Mutating a minibinder against a beta-lactamase

The target is a beta-lactamase from Arcobacteraceae.

Target sequence: MKKIVLFFILVKSLYAENFNDVTKALEKDDYKNAYTILKSLENKQDKNVLFELARLYDYGCWVRQNISEAVKYYKKAAALGHVEAKYNLGIIYYLGEDNLKNSDGKITACNKYMDEKDDIKPSLAVLQADDKEALNWFLKANKEGHSEAKNSINLICDSKPEICKQK

Starting binder sequence: DDDEEAEELAEEMLEELREIRERKEEAGSSGSSSLSPEDQKAIFFILALKRALGRTFSSPLIEQVSDFLSELAQ

Modelled complex:
């Protein structure tokens, strides 16, 4: 009994230290280290690990920007209950991939990548804007208490009230 | 300096939002209160940029962007 409880406490402490190391790396803009740790943890089915991987691909931090990979990881995080991942999926589906690509370098340190070779296969289909899909993701985030989701729902529904008549 | 660039970007976002508000108010007095498709897309692009700047420049400018976006959504 005491050894099992101590083991459980120790395992939880080691896990918390690994994700704390990710947070520290991100605060220092050490995206290489953050990516390395996140990749080592990606199979743990942790919504926060999956969310941060998605963000690196979304913004092109250490890895080249890849909206298809970002959506893949955001969806996994959302399925595990990550509320901000749901909101970010709403943004992505509203704008579409072409409006999210880094066009003039105003996004700063997150435009760097590790090598010249893109090791993510090009998608055959560019993710297209989809107002209904965006609304569905914003509604999911709003149901979970996301503070900005209602504003995004209102903007969509003011311009396209017909899609908001659907539940 | 990365913080200085982030503050300049936040100032640009605020200026864009002020222009969008002015256009919305002009349209509202003529009975057409909806944002133009271009302005609505610009608002969502500003939302995406705010998420990318993320977190913690702890600049009052980021809070102002958030407040402005909330005002425009009502």
């Amino acid at each position: 009994m005491k050894k099992i409880v101590l083991f459980f406490i120790l395992v939880k402490s080691l896990y918390a230290e690994n994700f704390n190391d990710v947070t520290k790396a991100l605060e220092k803009d050490d995206y290489k280290n953050a990516y390395t740790i996140l990749k080592s943890l990606e199979n743990k089915q942790d919504k926060n690990v999956l969310f941060e991987l998605a963000r690196l691909y979304d913004y092109g931090c250490w890895v080249r920007q890849n909206i298809s990979e970002a959506v893949k990881y955001y969806k996994k995080a959302a399925a595990l209950g990550h509320v901000e991942a749901k909101y970010n999926l709403g943004i992505i589906y509203y704008l579409g991939e072409d409006n999210l690509k880094n066009s003039d370098g105003k996004i700063t340190a997150c435009n760097k990548y590790m090598d010249e070779k893109d090791d993510i296969k090009p998608s055959l289909a560019v993710l297209q804007a989809d107002d209904k899909e965006a609304l569905n993701w914003f509604l999911k985030a709003n149901k979970e208490g996301h503070s900005e989701a209602k504003n995004s729902i209102n903007l969509i529904c003011d311009s396209k009230p017909e899609i908001c008549k659907q539940k | 300096d990365d913080d200085e660039e982030a503050e300049e970007l936040a100032e640009e976002m605020l200026e864009e939002l002020r222009e969008i508000r002015e256009r919305k108010e002009e349209a509202g007095s003529s009975g057409s209160s909806s944002l133009s498709p271009e302005d609505q897309k610009a608002i969502f692009f500003i939302l995406a940029l705010k998420r990318a700047l993320g977190r913690t420049f702890s600049s009052p400018l980021i809070e102002q962007v958030s407040d402005f976006l909330s005002e425009l959504a009502q």

The structures and binding effects here are all model predictions, and experiments might show something different.

1. The first round makes Arg55Phe in the binder's second helix, where the arginine hydrogen-bonds to the backbone of target Leu26. How does this alter the way the binder recognises the target? Prediction: recognition improves, and the variant becomes the working design. The phenylalanine settles against target Tyr31, Leu56, Tyr59, Cys61, Cys110 and the target's own Arg55. This patch is largely nonpolar, so covering it with a ring is probably worth more than the lost hydrogen bond.

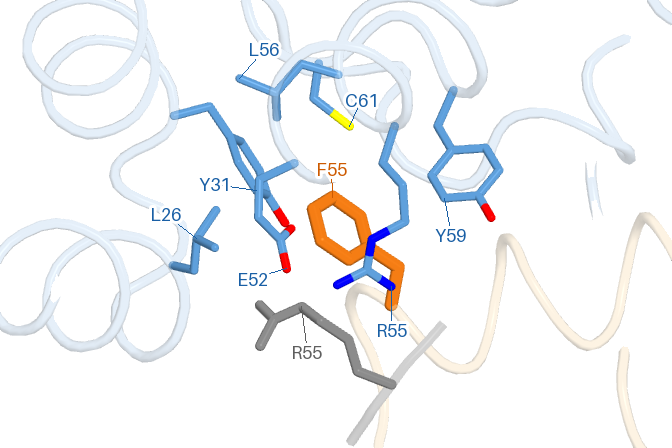
Arg55Phe near target Leu26, Tyr31, Leu56 and Tyr59, with the old binder laid onto the new pose, the old side chain gray, the new one orange and the target's residues blue. Dashes in these pictures mark polar contacts in a single prediction; the text goes by what most predictions agree on, which may be fewer bonds.

2. Binder Phe45, also in the second helix, rests against target Ser103 and Ile107. Weaker or stronger: the binder with Phe45Lys? Prediction: stronger, so the mutation joins the working design. The lysine lies along target Leu95 and Asn99 and hydrogen-bonds to Asn99, while binder Lys41 gives up its bond to that residue. Lysine may suit this mixed surface because its carbon chain can cover a leucine while its tip reaches a polar partner.

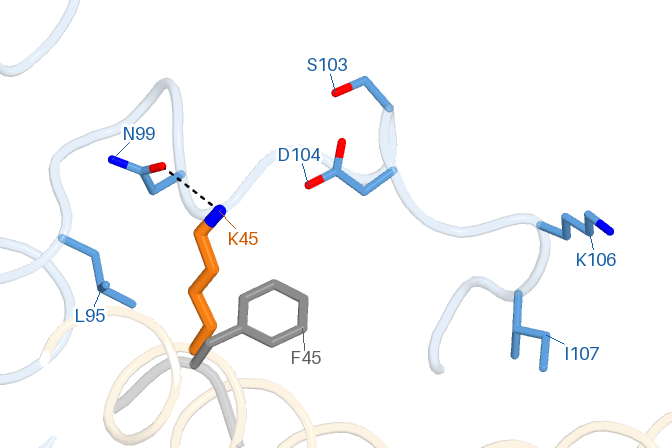
Phe45Lys with target Leu95, Asn99, Ser103 and Ile107.

3. Next door, binder Phe44 sits among target Tyr94, Leu95, Phe138, Ser152, Leu155 and Ile156. Should Phe44Leu be considered a downgrade from the working design? Prediction: yes, a large downgrade, and Phe44 stays. The leucine keeps hold of only Tyr94 and Leu95. It is hydrophobic too, but it apparently lacks the length and flat face needed to fill this pocket.

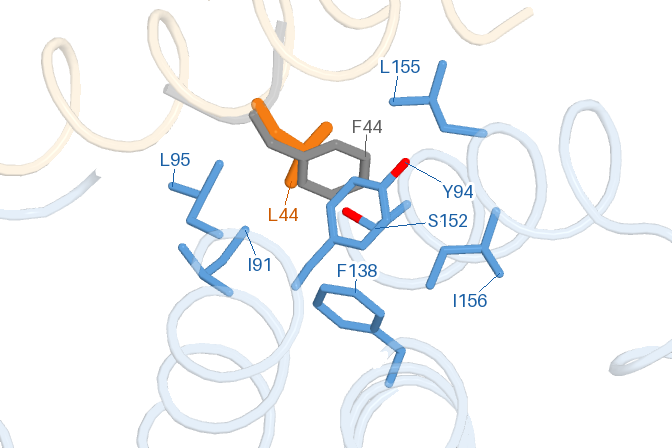
Phe44Leu with target Tyr94, Leu95, Phe138, Leu155 and Ile156.

4. Binder Ile43, in the same helix, only grazes target Leu155. What is Ile43Thr likely to do to binding? Prediction: likely nothing, and the working design keeps its isoleucine. Threonine brushes Leu155 just as lightly, and elsewhere binder Thr56 comes to touch target Tyr31. With so little contact at position 43, a smaller, more polar side chain probably has little to lose.

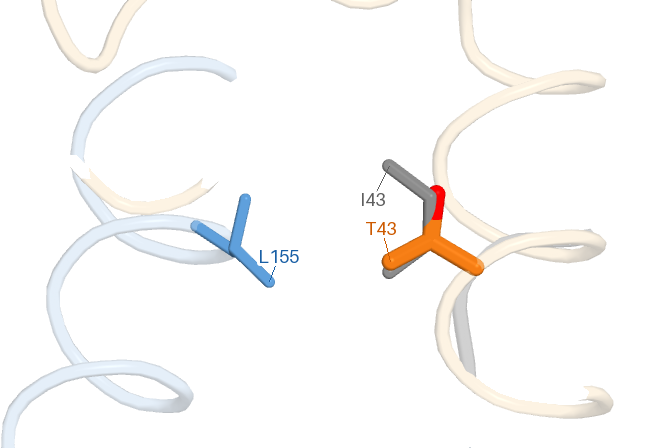
Ile43Thr beside target Leu155.

5. In the working design, binder Phe55 touches target Leu26, Tyr31, Arg55, Leu56, Tyr59, Cys61 and Cys110. Would Phe55Trp be considered an affinity-maturing change? Prediction: no, computed affinity stays about flat, and Phe55 remains. Tryptophan meets the same residues apart from Cys110. The patch seems to have room for a larger ring but little extra surface to offer it.

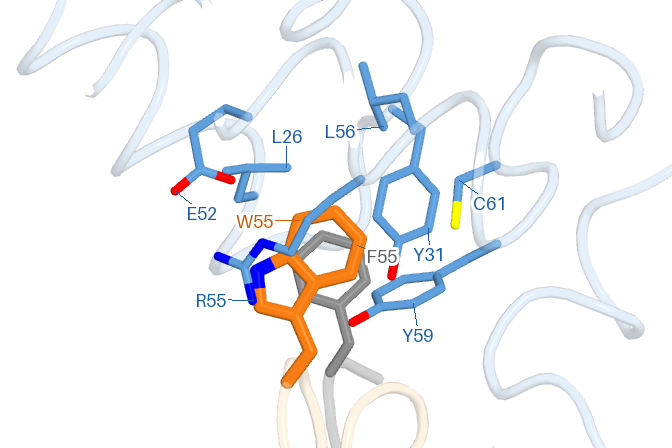
Phe55Trp with target Leu26, Tyr31, Arg55, Leu56, Tyr59 and Cys61.

6. Phe55Val replaces the same binder ring, which spans the patch around target Tyr31 and Tyr59, with a short branched side chain. Does this variant lose affinity for the target? Prediction: yes, affinity is lost in the model, so the mutation is dropped. Valine reaches only target Arg55. Taken with arginine, phenylalanine and tryptophan, this suggests the position needs a side chain that is both large and mostly nonpolar.

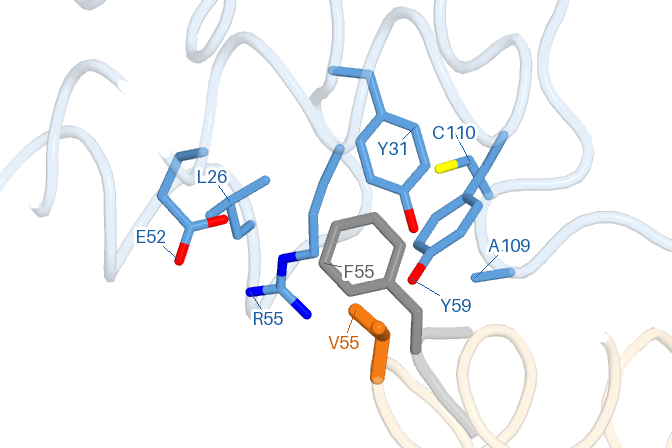
Phe55Val with target Leu26, Tyr31, Arg55 and Tyr59.

7. Binder Lys41, in the second helix, now makes only glancing contact with target Tyr94, Leu95 and Asn99. How does Lys41Arg alter recognition of the target? Prediction: recognition is essentially unchanged, and Lys41 is retained. Arginine skims the same residues. Both side chains are long and positively charged, and neither engages the target closely, which probably makes them interchangeable here.

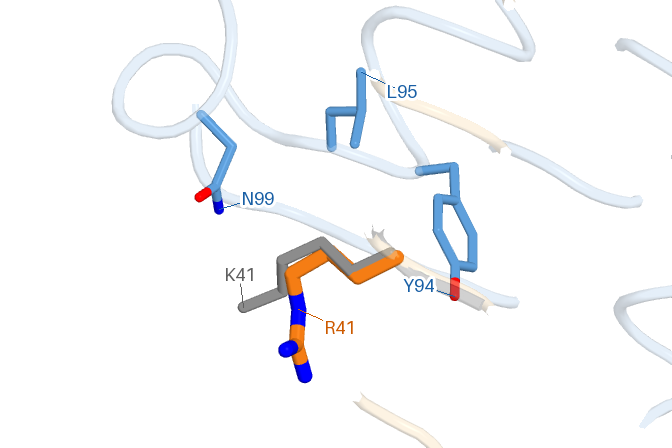
Lys41Arg near target Tyr94, Leu95 and Asn99.

8. In the binder's third helix, Ala73 lies against target Asn151 and Leu155. Is binding weaker or stronger with Ala73Ser? Prediction: neither, so the alanine stays. Serine preserves both contacts, and far away binder Asp2 forms a salt bridge with target Lys112. Serine is probably small enough to fit where alanine does, but its hydroxyl gains no hydrogen bond to the target.

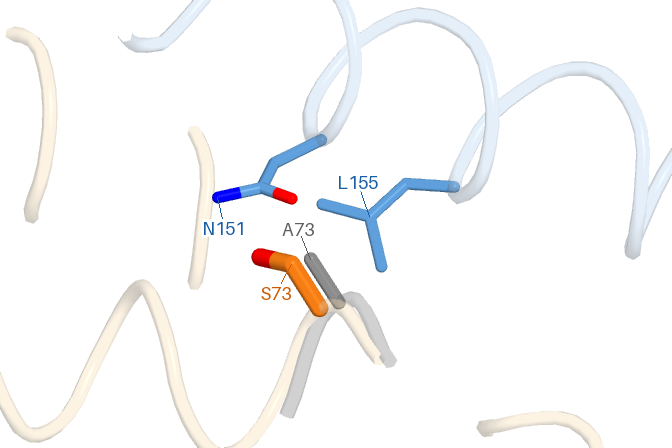
Ala73Ser against target Asn151 and Leu155.

9. Binder Asp2, in the loop at the start of the chain, has no lasting contact with the target in the working design. Is Asp2Ala a downgrade? Prediction: no, essentially a lateral move, and it is not carried forward. The alanine just brushes target Asn111. The aspartate's salt bridge to target Lys112 has come and gone between variants, so this end of the binder is probably too loosely placed to matter much.

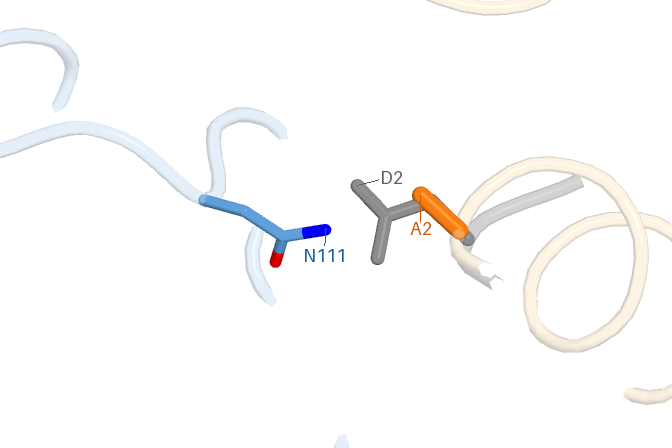
Asp2Ala near target Asn111.

10. Binder Leu69, in the third helix, makes no consistent contact with the target. What is Leu69Ile likely to do to binding? Prediction: likely enhance it, and the mutation enters the working design. The isoleucine makes no consistent contact either, and binder Arg51 loses a hydrogen bond to target Asn88, so the contacts do not explain the gain. A change in how the binder's helices fit together is possible, but that is a guess.

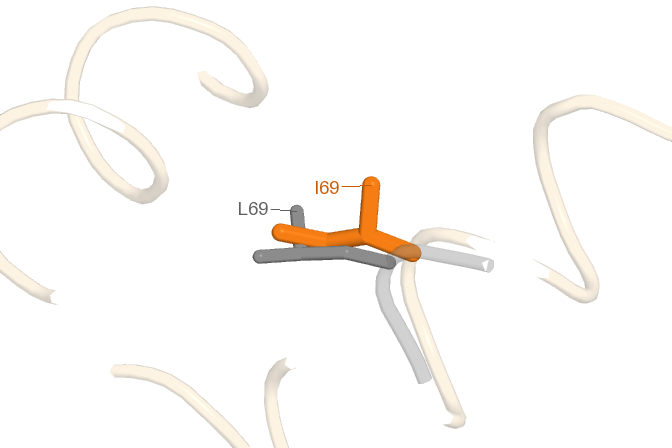
Leu69Ile, with no target residue close enough to be drawn.

11. Binder Phe44 now contacts target Ile91 along with Tyr94, Leu95, Phe138, Ser152, Leu155 and Ile156. Would Phe44Ile count as an affinity-maturing change? Prediction: no, it erodes the modelled affinity, and the phenylalanine is kept. Isoleucine holds on to Tyr94, Leu95, Ser152 and Leu155 but misses Ile91, Phe138 and Ile156. Binder Arg51 also shifts from target Asp58 and Tyr59 to Glu84 and Tyr87. As with leucine, the likely cost is a partly filled pocket.

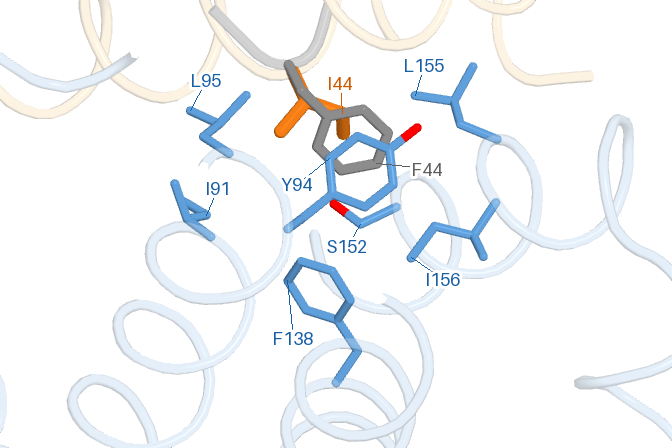
Phe44Ile with target Ile91, Tyr94, Leu95, Phe138, Leu155 and Ile156.

12. Binder Arg51, in the second helix, forms a salt bridge with target Asp58, hydrogen-bonds to Tyr59 and touches Asn88. Does the Arg51Lys variant lose affinity? Prediction: no, computed affinity is about preserved, and the working design keeps Arg51. The lysine gives up those partners and leans on target Tyr87, while binder Lys41 gains a salt bridge with target Asp98. Either that bridge compensates, or the arginine's polar contacts, which vary between models, contribute less than their appearance suggests.

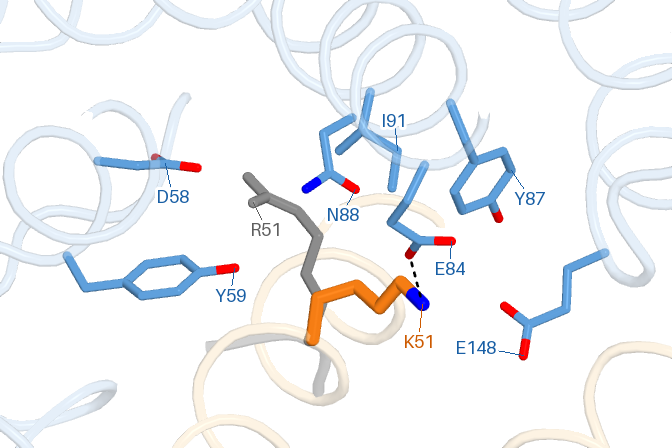
Arg51Lys among target Asp58, Tyr59, Tyr87 and Asn88.

13. This round tries Phe44Leu in the working design that carries Ile69, where the binder's ring sits between target Ile91, Tyr94, Phe138, Leu155 and their neighbours. How does it alter recognition? Prediction: recognition worsens greatly, and Phe44 remains. Leucine touches only Tyr94 and Leu155, and binder Lys45 no longer lies against target Asn99. Both leucine variants and the isoleucine variant fail to reach Phe138 and Ile156, which supports the idea that the pocket needs the ring's full reach.

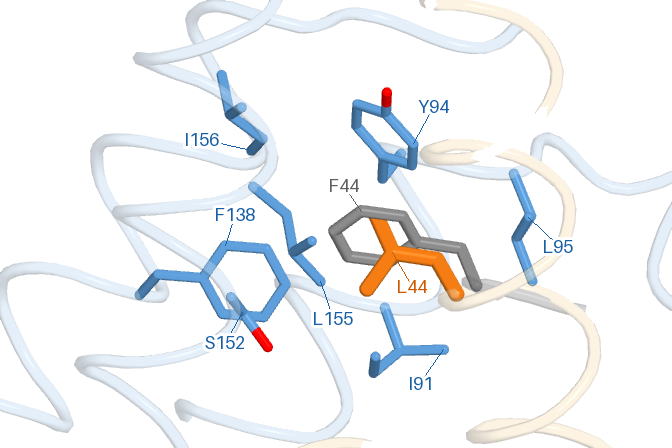
Phe44Leu with target Ile91, Tyr94, Phe138, Leu155 and Ile156.

14. Binder Leu9, in the first helix, has no stable contact with the target. Weaker or stronger: the binder with Leu9Gln? Prediction: neither, and the leucine is left in place. Glutamine forms a hydrogen bond to the backbone of target Lys106. Such a bond at the edge of an interface may do little more than replace the bonds both groups would make with water.

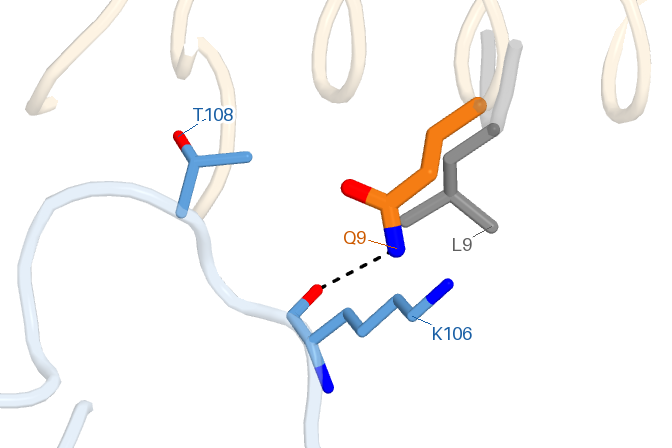
Leu9Gln near target Lys106 and Thr108.

15. Binder Ser34, in the loop before the second helix, has no regular partner on the target. Should Ser34Lys be considered a downgrade from the working design? Prediction: no, it is about level, and it is not adopted. The lysine makes only faint contact with target Asp158, while binder Arg51 loses its hydrogen bond to target Tyr59. The opposite charges form no salt bridge, perhaps because a lysine on a flexible loop is not held in place.

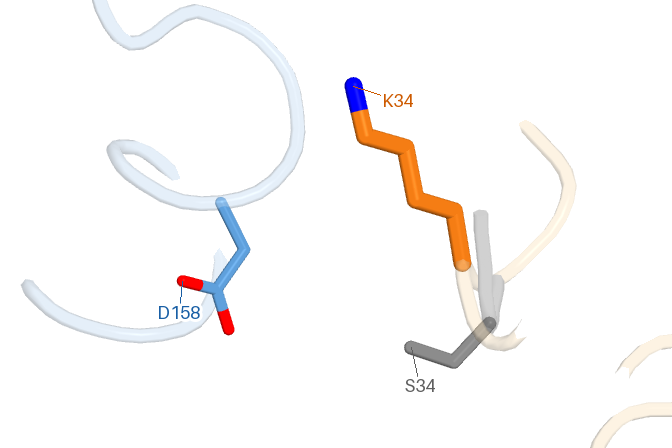
Ser34Lys near target Asp158.

The best design overall carries Arg55Phe/Phe45Lys/Leu69Ile. It is predicted to bind far better than the starting binder, and its interface is modelled with confidence.

Final binder sequence: DDDEEAEELAEEMLEELREIRERKEEAGSSGSSSLSPEDQKAIFKILALKRALGFTFSSPLIEQVSDFISELAQ

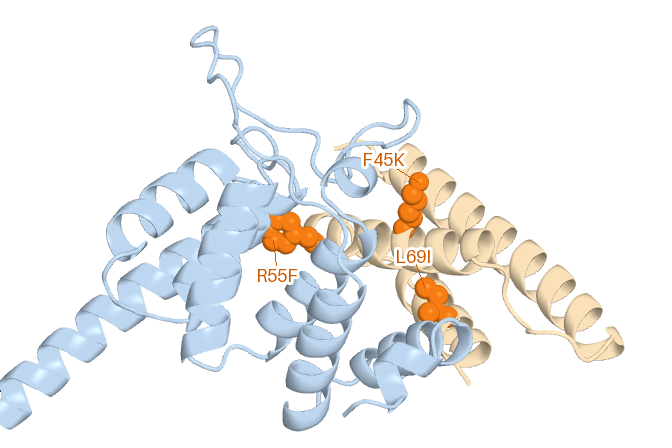
The whole final complex, with the target pale blue, the binder pale orange and the side chains that differ from the start shown as orange spheres.

For this target, the predictions favor a binder anchored by aromatic side chains on its second helix. Position 44 wants phenylalanine, which fills the pocket lined by target Ile91, Tyr94, Leu95, Phe138, Ser152, Leu155 and Ile156. Position 55 wants phenylalanine or tryptophan to cover target Leu26, Tyr31, Arg55, Leu56, Tyr59 and Cys61. At position 45, lysine is favored over phenylalanine, probably because it serves both target Leu95 and Asn99. At position 69, isoleucine is favored over leucine, for reasons the contacts do not reveal.

Around the anchors, binder Gln40 hydrogen-bonds to target Tyr94, Ser159 and the Leu155 backbone, and binder Glu12 and Lys50 form salt bridges with target Lys106 and Glu148, respectively. Binder Leu47 touches target Ile91, and binder Ala52 touches target Tyr59. None of these binder residues is mutated here, so their importance is untested. Positions 41 and 51 accept lysine or arginine, 43 accepts isoleucine or threonine, and 73 accepts alanine or serine, while the mutations tried at 2, 9 and 34 make little predicted difference. What the predictions argue against is giving up the rings: avoid leucine or isoleucine at 44, and valine or arginine at 55.